The starting design was an antibody Fv that sat across several strands and their adjoining loops on its target, a CBM2 domain-containing protein from Catellatospora.

Target sequence: MRRTIAAAVTLLAVALPAPASAEPAVTCVYTFTAYPNGFTATIDIRNQGPRLDSWSLRWTVPDGTQLGNAWAARMTQPTPLELTAVNQPWNGTVASGGRISFGWTAVAPTATTPTDITVNGTRC

Starting design: VH: EVQLLESGGGLVQPGGSLRLSCAASGLTIDDFRMTWVRQAPGKGLEWVSGIDWNGGNTYYADSVKGRFTISRDNSKNTLYLQMNSLRAEDTAVYYCAKLGQGPDERDYWGQGTLVTVSS VL: DIQMTQSPSSLSASVGDRVTITCRSSQGIADMLAWYQQKPEKAPQSLIYAADTLASGVPSRFSGSGSGTDFTLTISNLQPEDFATYYCQQHIFLPYTFGGGTKVEIK

Backbone model:
Amino acid sequence: MRRTIAAAVTLLAVALPAPASAEPAVTCVYTFTAYPNGFTATIDIRNQGPRLDSWSLRWTVPDGTQLGNAWAARMTQPTPLELTAVNQPWNGTVASGGRISFGWTAVAPTATTPTDITVNGTRC
Amino acid sequence: EVQLLESGGGLVQPGGSLRLSCAASGLTIDDFRMTWVRQAPGKGLEWVSGIDWNGGNTYYADSVKGRFTISRDNSKNTLYLQMNSLRAEDTAVYYCAKLGQGPDERDYWGQGTLVTVSS
Amino acid sequence: DIQMTQSPSSLSASVGDRVTITCRSSQGIADMLAWYQQKPEKAPQSLIYAADTLASGVPSRFSGSGSGTDFTLTISNLQPEDFATYYCQQHIFLPYTFGGGTKVEIK
Repeated sequence: MRRTIAAAVTLLAVALPAPASAEPAVTCVYTFTAYPNGFTATIDIRNQGPRLDSWSLRWTVPDGTQLGNAWAARMTQPTPLELTAVNQPWNGTVASGGRISFGWTAVAPTATTPTDITVNGTRC
Repeated sequence: EVQLLESGGGLVQPGGSLRLSCAASGLTIDDFRMTWVRQAPGKGLEWVSGIDWNGGNTYYADSVKGRFTISRDNSKNTLYLQMNSLRAEDTAVYYCAKLGQGPDERDYWGQGTLVTVSS
Repeated sequence: DIQMTQSPSSLSASVGDRVTITCRSSQGIADMLAWYQQKPEKAPQSLIYAADTLASGVPSRFSGSGSGTDFTLTISNLQPEDFATYYCQQHIFLPYTFGGGTKVEIK
């Protein structure tokens, strides 16, 4: 009589390559909380590519934004429309499959999610 | 052991200038934003100025903006405050500080240096 | 600017007492509130950061609580070395601002 049907699952499992090893991919997850005249925010850097030995980020901010507090990164505002963040001496290594977070606050008329965050020169 | 040591305080006439220095040891200031906080005699604490880890941005209280300039020399592990056009209300003890402002960040404070502005 | 209102401005208590100092901000500051102890003619020293986390080396009789706009420093089992002025400070937005201070005197 019949047989069998379980064989199809086995063939699919043999054929798949490892997707994360084909392309270094760094992604960022941005979250924020708004206050009447400012916000707090975090960026979670997620590394699906080769190990990072350091991280440097840049993104734009709306006019009227002034950097306040920052933690887990060394931050500055090199122009009125830009923020940068670089790793601390102790947290620059992000293993393949790993993640690291940092946060900051700013005075601002509005809180918005940036669309141009880069990590080490590459959009995430 | 972390030490922050201020110097350069003293007596000055209104309109005069002083430059404060803060020498750090046990702390590498180029990892941190550094600040000046002052305390007028018998009064509370007032944040005066801050400077980002690499000197890329500087921040001032409105009461000193345009008259004071914060700077840093990371190669000498030293923070500065240039104070111009001094007024009687600038009379205070000036503290150099690294303020802890997030998880896993500690404060460090200097011992302070007194600035007296009077005729 | 965020105003920090600290209360009381002074208090007297006996060794062994539990004392409570409050700090209120004029707007929400999340948990970005620090407490400092200052003894006469000395620099401030950090007691608590992030509203409720003790700084290294601070005795467990100190505790902090609160979030948003209302914050409390509590000293349980007051000791003679706790005679000092205590300041709260918000560190969410520039300019950073301090409370007016609370002088604690031991009877």

All structures and effects on binding described here came from computational prediction, not from laboratory measurement. Residues are numbered sequentially along each chain.

Light-chain Phe93 lay against the target's Tyr35, Gly38, Phe39, Thr105, Ala106 and Val107, with light-chain Ile92 and Met32 also reaching Thr105. Heavy-chain Trp53 rested on the target's Arg74, Met75 and Val86, while heavy-chain Asp31 paired with Arg74 and heavy-chain Asp52 hydrogen-bonded to Thr76. Both chains met the target strand carrying Gly68 and Asn69.

The first design carried heavy-chain E105S, which was predicted to leave binding about the same. In CDR-H3, Glu105 had only grazed the target's Ala70, Trp71, Ala72 and Gln88, and serine made no consistent contact. The glutamate apparently contributed little, and the starting design was retained.

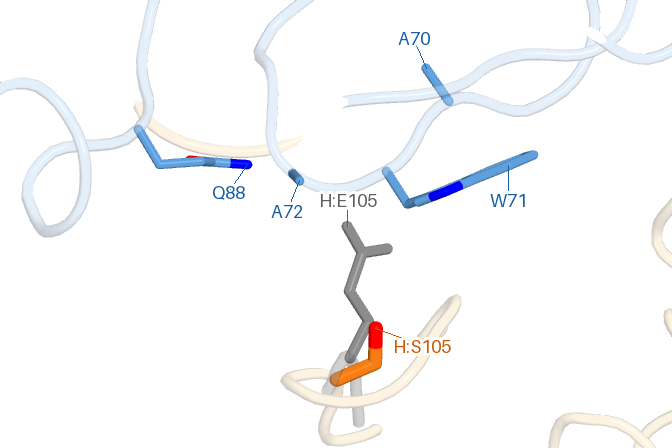
Heavy-chain E105S is shown with the old side chain in gray, the new one in orange, and the target's Ala70, Trp71, Ala72 and Gln88 in blue. Each close-up shows one of several predicted models, with close polar atoms joined by dashes; the discussion ignores those that don't recur across predictions.

Heavy-chain D31Y, in CDR-H1, was predicted to boost binding. Aspartate had formed a salt bridge with the target's Arg74 and touched its Pro89. Tyrosine lay against both, and its backbone hydrogen-bonded to the target's Gln88, while heavy-chain Asn57 gained a hydrogen bond to the target's Thr76. Aromatic rings sit well against proline and the flat end of arginine, which may have outweighed the lost charge pair. This became the best design so far, and Tyr31 was carried forward.

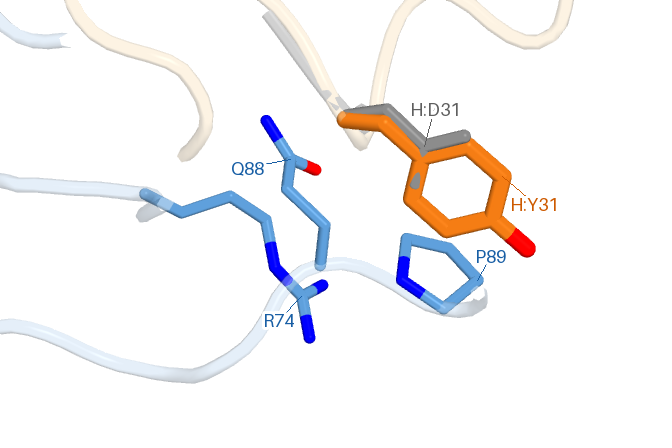
Heavy-chain D31Y is shown beside the target's Arg74, Gln88 and Pro89.

Adding heavy-chain R33M, in the same loop, made little difference to the expected affinity. Arginine had hydrogen-bonded to the backbone of the target's Gly68, which methionine only brushed. New contacts may have compensated: heavy-chain Gln101 formed a hydrogen bond to the target's Asn69, and light-chain Phe93 reached its Asn37. The mutation was not kept.

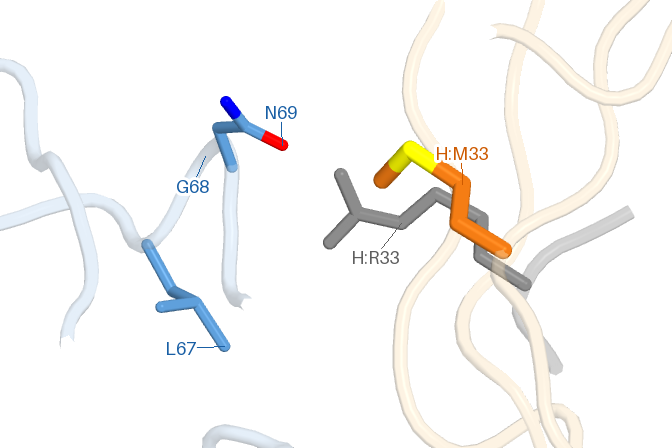
Heavy-chain R33M appears with the target's Leu67, Gly68 and Asn69.

In CDR-L3, light-chain L94V was predicted to diminish binding relative to the best design so far. Leucine had rested on the target's Gly68, whereas the shorter valine held no lasting contact. Light-chain Tyr96 gained a hydrogen bond to that glycine's backbone, but other contacts fell away, including that of light-chain Phe93 with the target's Tyr35. Leucine's reach probably mattered, and it stayed.

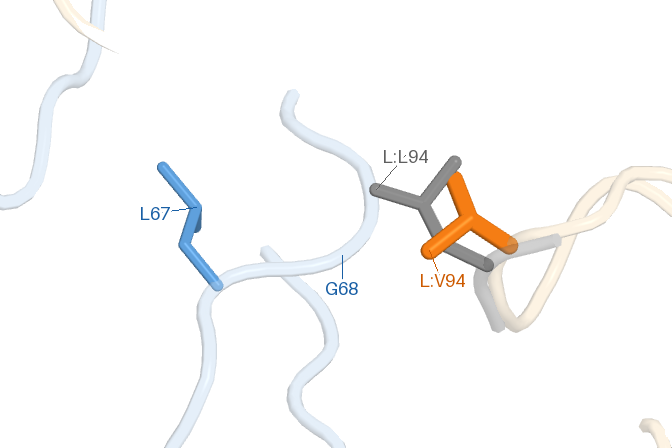
Light-chain L94V is drawn near the target's Leu67 and Gly68.

With heavy-chain R33N, predicted binding was essentially unchanged. Asparagine also gave up the hydrogen bond to the target's Gly68, while heavy-chain Trp53 gained one to the backbone of the target's Met75. Arginine was retained, although two such different replacements suggested that its bond was dispensable.

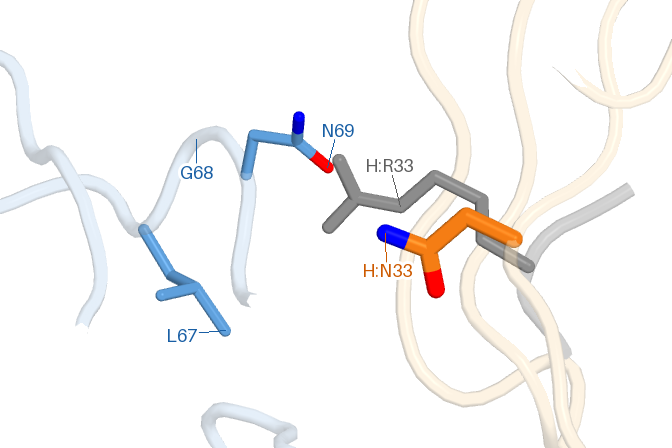
Heavy-chain R33N is shown alongside the target's Leu67, Gly68 and Asn69.

Heavy-chain W53N, in CDR-H2, was expected to reduce affinity sharply. Tryptophan had covered the target's Arg74, Met75 and Val86, but asparagine reached only Arg74. Heavy-chain Asp52 and Asn57 also lost hydrogen bonds to the target's Thr76, and the heavy-chain Gln101 backbone lost one to its Asn69. The large ring likely both buried surface and steadied its neighbours. The mutation was discarded.

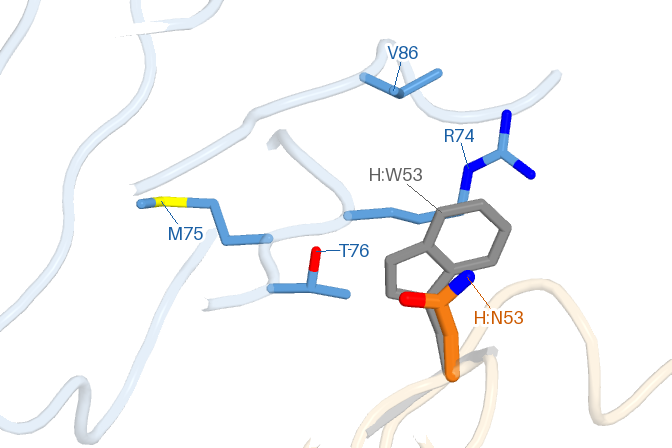
Heavy-chain W53N appears with the target's Arg74, Met75, Thr76 and Val86.

A design with light-chain M32E, in CDR-L1, had diminished predicted binding. Methionine had lain against the target's Trp71 and Thr105. Glutamate kept Thr105 and hydrogen-bonded to the target's Asn69 but left Trp71, and light-chain Phe93 lost touch with the target's Phe39 and Thr105. Despite some new contacts nearby, a charge seemed a poor exchange for nonpolar packing, and methionine remained.

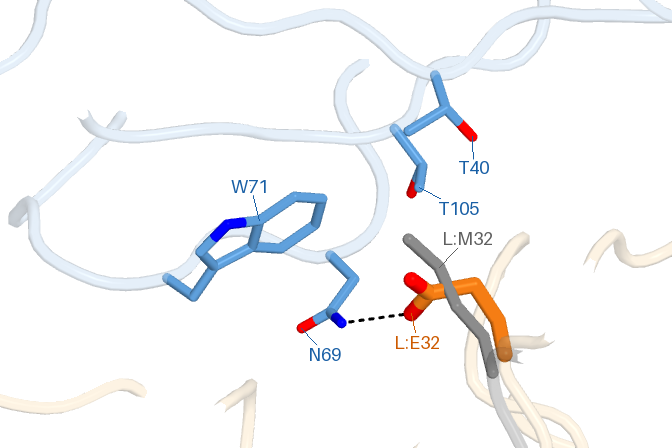
Light-chain M32E is drawn among the target's Thr40, Asn69, Trp71 and Thr105.

Heavy-chain P103G, in CDR-H3, had no appreciable effect on expected affinity. Proline had leaned on the target's Trp71, while glycine made no stable contact, and the heavy-chain Gln101 backbone lost its bond to the target's Asn69. Neither interaction appeared essential, but the mutation was not adopted.

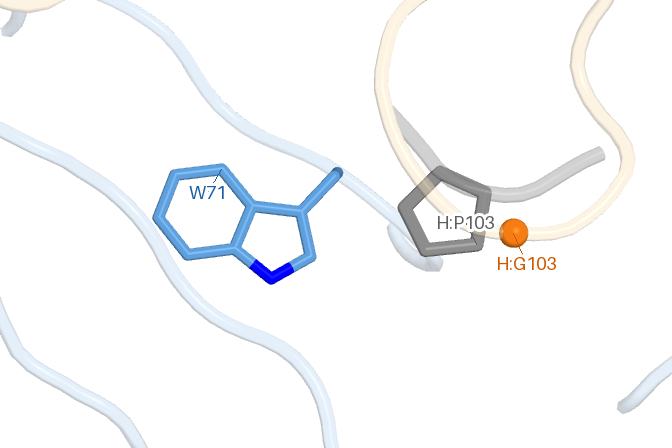
Heavy-chain P103G is shown next to the target's Trp71.

For light-chain Y96F, in CDR-L3, predicted binding held level. Tyrosine had only skimmed the target's Gly68 and Asn69. Phenylalanine settled against Asn69, while the heavy-chain Gln101 backbone lost its bond to that residue. The hydroxyl seemed to matter little in this setting, and the best design so far stood.

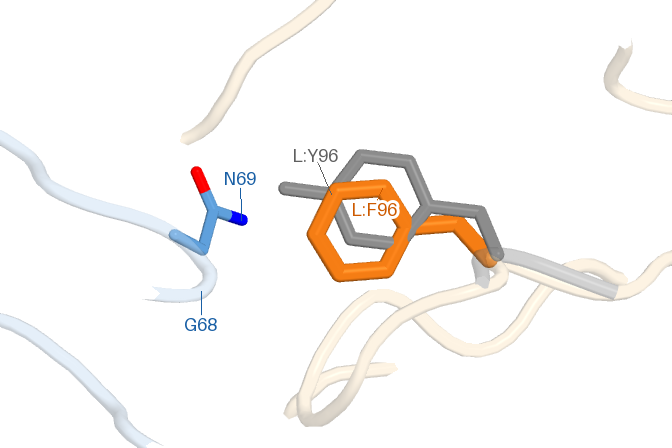
Light-chain Y96F appears beside the target's Gly68 and Asn69.

Heavy-chain W53Y was expected to leave affinity much as it was. Tyrosine preserved tryptophan's contacts with the target's Arg74, Met75 and Val86 and also touched its Thr76. Set beside the asparagine result, this suggested that the position needed a broad aromatic face, which either ring could supply. Tryptophan stayed in place.

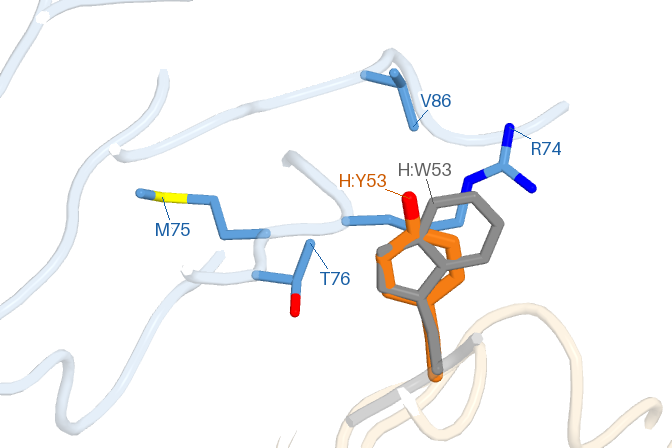
Heavy-chain W53Y is drawn with the target's Arg74, Met75, Thr76 and Val86.

Light-chain I29F, in CDR-L1, was predicted to diminish binding. Phenylalanine pressed against the target's Tyr35, which isoleucine had hardly reached. However, light-chain Met32, Ile92 and Phe93 lost contact with the target's Thr105, Thr40 and Phe39, respectively. The bulkier side chain may have displaced the surrounding loops, making a local gain costly overall. It was not carried forward.

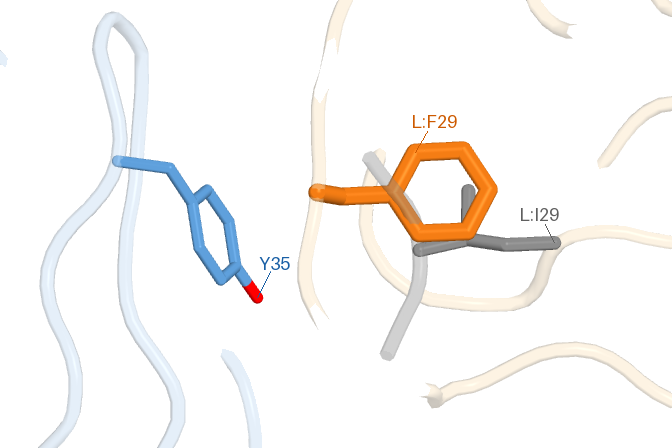
Light-chain I29F is shown near the target's Tyr35.

The CDR-L3 mutation light-chain F93D was expected to reduce affinity greatly. Phenylalanine had spanned the target patch formed by Tyr35, Gly38, Phe39 and Thr105 through Val107. With aspartate, the antibody could not be placed reliably on the target, so its new contacts were unknown. A small, charged group presumably could not replace a ring on this largely nonpolar surface, and phenylalanine was retained.

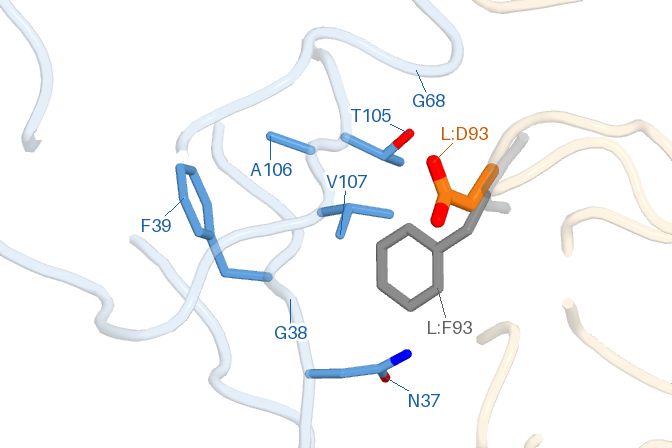
Light-chain F93D is overlaid on the earlier design's pose, with the target's Asn37, Gly38, Phe39, Thr105, Ala106 and Val107.

Introducing light-chain G28D into CDR-L1 left predicted binding roughly where it had been. Aspartate lay against the target's Tyr35, which glycine had scarcely met, while heavy-chain Asn57 lost a hydrogen bond to the target's Thr76. These changes may have cancelled or simply been minor, and the mutation was set aside.

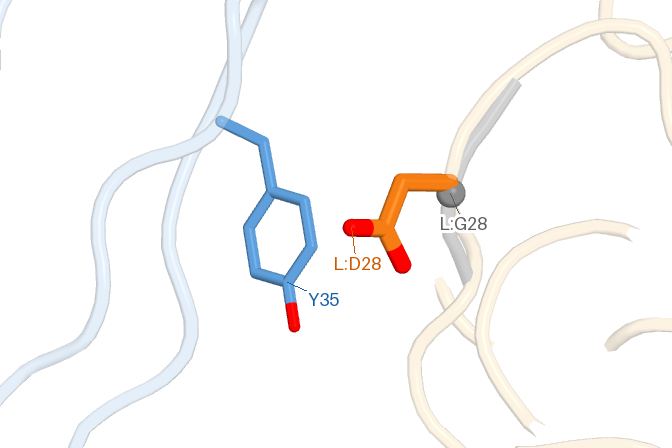
Light-chain G28D appears next to the target's Tyr35.

Light-chain H91Y, in CDR-L3, was about neutral for expected affinity. Histidine had hydrogen-bonded to the target's Asn69 through both backbone and side chain, whereas tyrosine made only glancing contact with the target's Asn69 and Thr105. The contacts did not explain why this loss was tolerated. Histidine was kept.

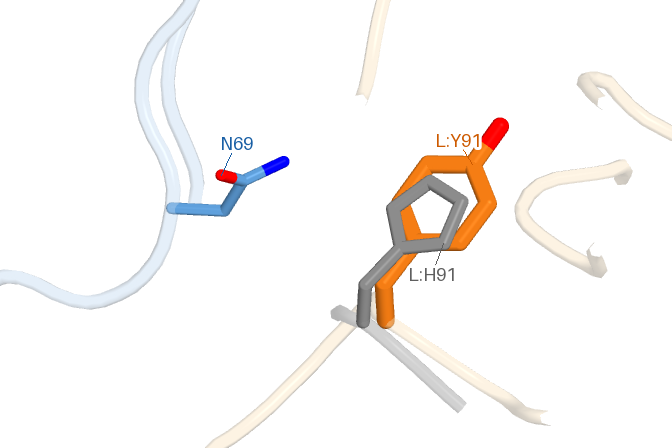
Light-chain H91Y is drawn beside the target's Asn69.

Heavy-chain D52N, in CDR-H2, was expected to enhance affinity over the best design so far. Aspartate had touched and hydrogen-bonded to the target's Thr76. Asparagine kept that bond and added one to the backbone of the target's Met75. Heavy-chain Trp53 gained hydrogen bonds to both residues and heavy-chain Asn54 to Thr76, although heavy-chain Asn57 and Gln101 lost theirs to the target's Thr76 and Asn69, respectively. Unlike a carboxylate, an amide can donate a hydrogen bond to a backbone carbonyl, which probably helped the loop settle along this strand. The mutation was kept.

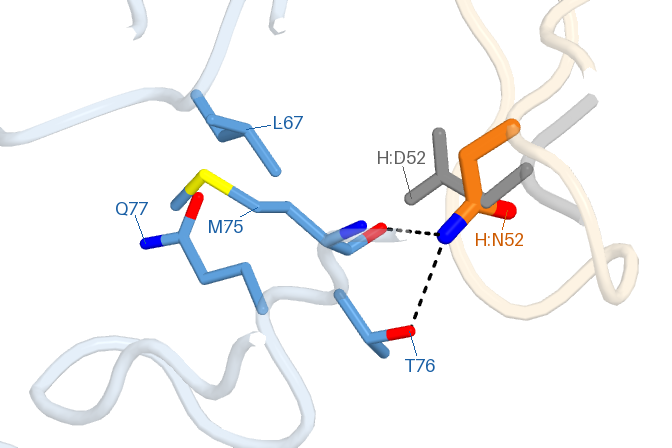
Heavy-chain D52N is shown with the target's Leu67, Met75, Thr76 and Gln77.

The best design overall combined heavy-chain D31Y and D52N with the original light chain. Together, these mutations were predicted to boost binding greatly over the start, and the interface was modelled with confidence.

Final design: VH: EVQLLESGGGLVQPGGSLRLSCAASGLTIDYFRMTWVRQAPGKGLEWVSGINWNGGNTYYADSVKGRFTISRDNSKNTLYLQMNSLRAEDTAVYYCAKLGQGPDERDYWGQGTLVTVSS VL: DIQMTQSPSSLSASVGDRVTITCRSSQGIADMLAWYQQKPEKAPQSLIYAADTLASGVPSRFSGSGSGTDFTLTISNLQPEDFATYYCQQHIFLPYTFGGGTKVEIK

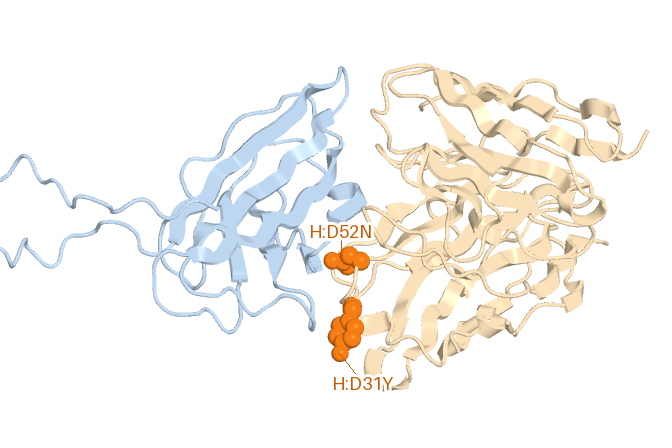
The whole final complex is shown with the target in pale blue, the binder in pale orange, and the side chains that differ from the start as orange spheres.

Against this target, the predictions favored an aromatic anchor from each chain: light-chain Phe93 on the patch around the target's Tyr35, Phe39 and Val107, and tryptophan or tyrosine at heavy-chain position 53 over its Arg74, Met75 and Val86. Nearby, they preferred neutral residues to aspartate, with tyrosine at heavy-chain position 31 beside the target's Pro89 and asparagine at heavy-chain position 52 bonding to its Met75 backbone and Thr76. They also favored nonpolar side chains with enough reach at light-chain positions 32 and 94, as methionine and leucine provided.

Heavy-chain positions 33, 103 and 105 and light-chain positions 28, 91 and 96 tolerated the substitutions tried, without predicted gain. The predictions argued against small polar or charged replacements for the anchors, a negative charge at light-chain position 32, a shorter side chain at light-chain position 94, and a bulky ring at light-chain position 29.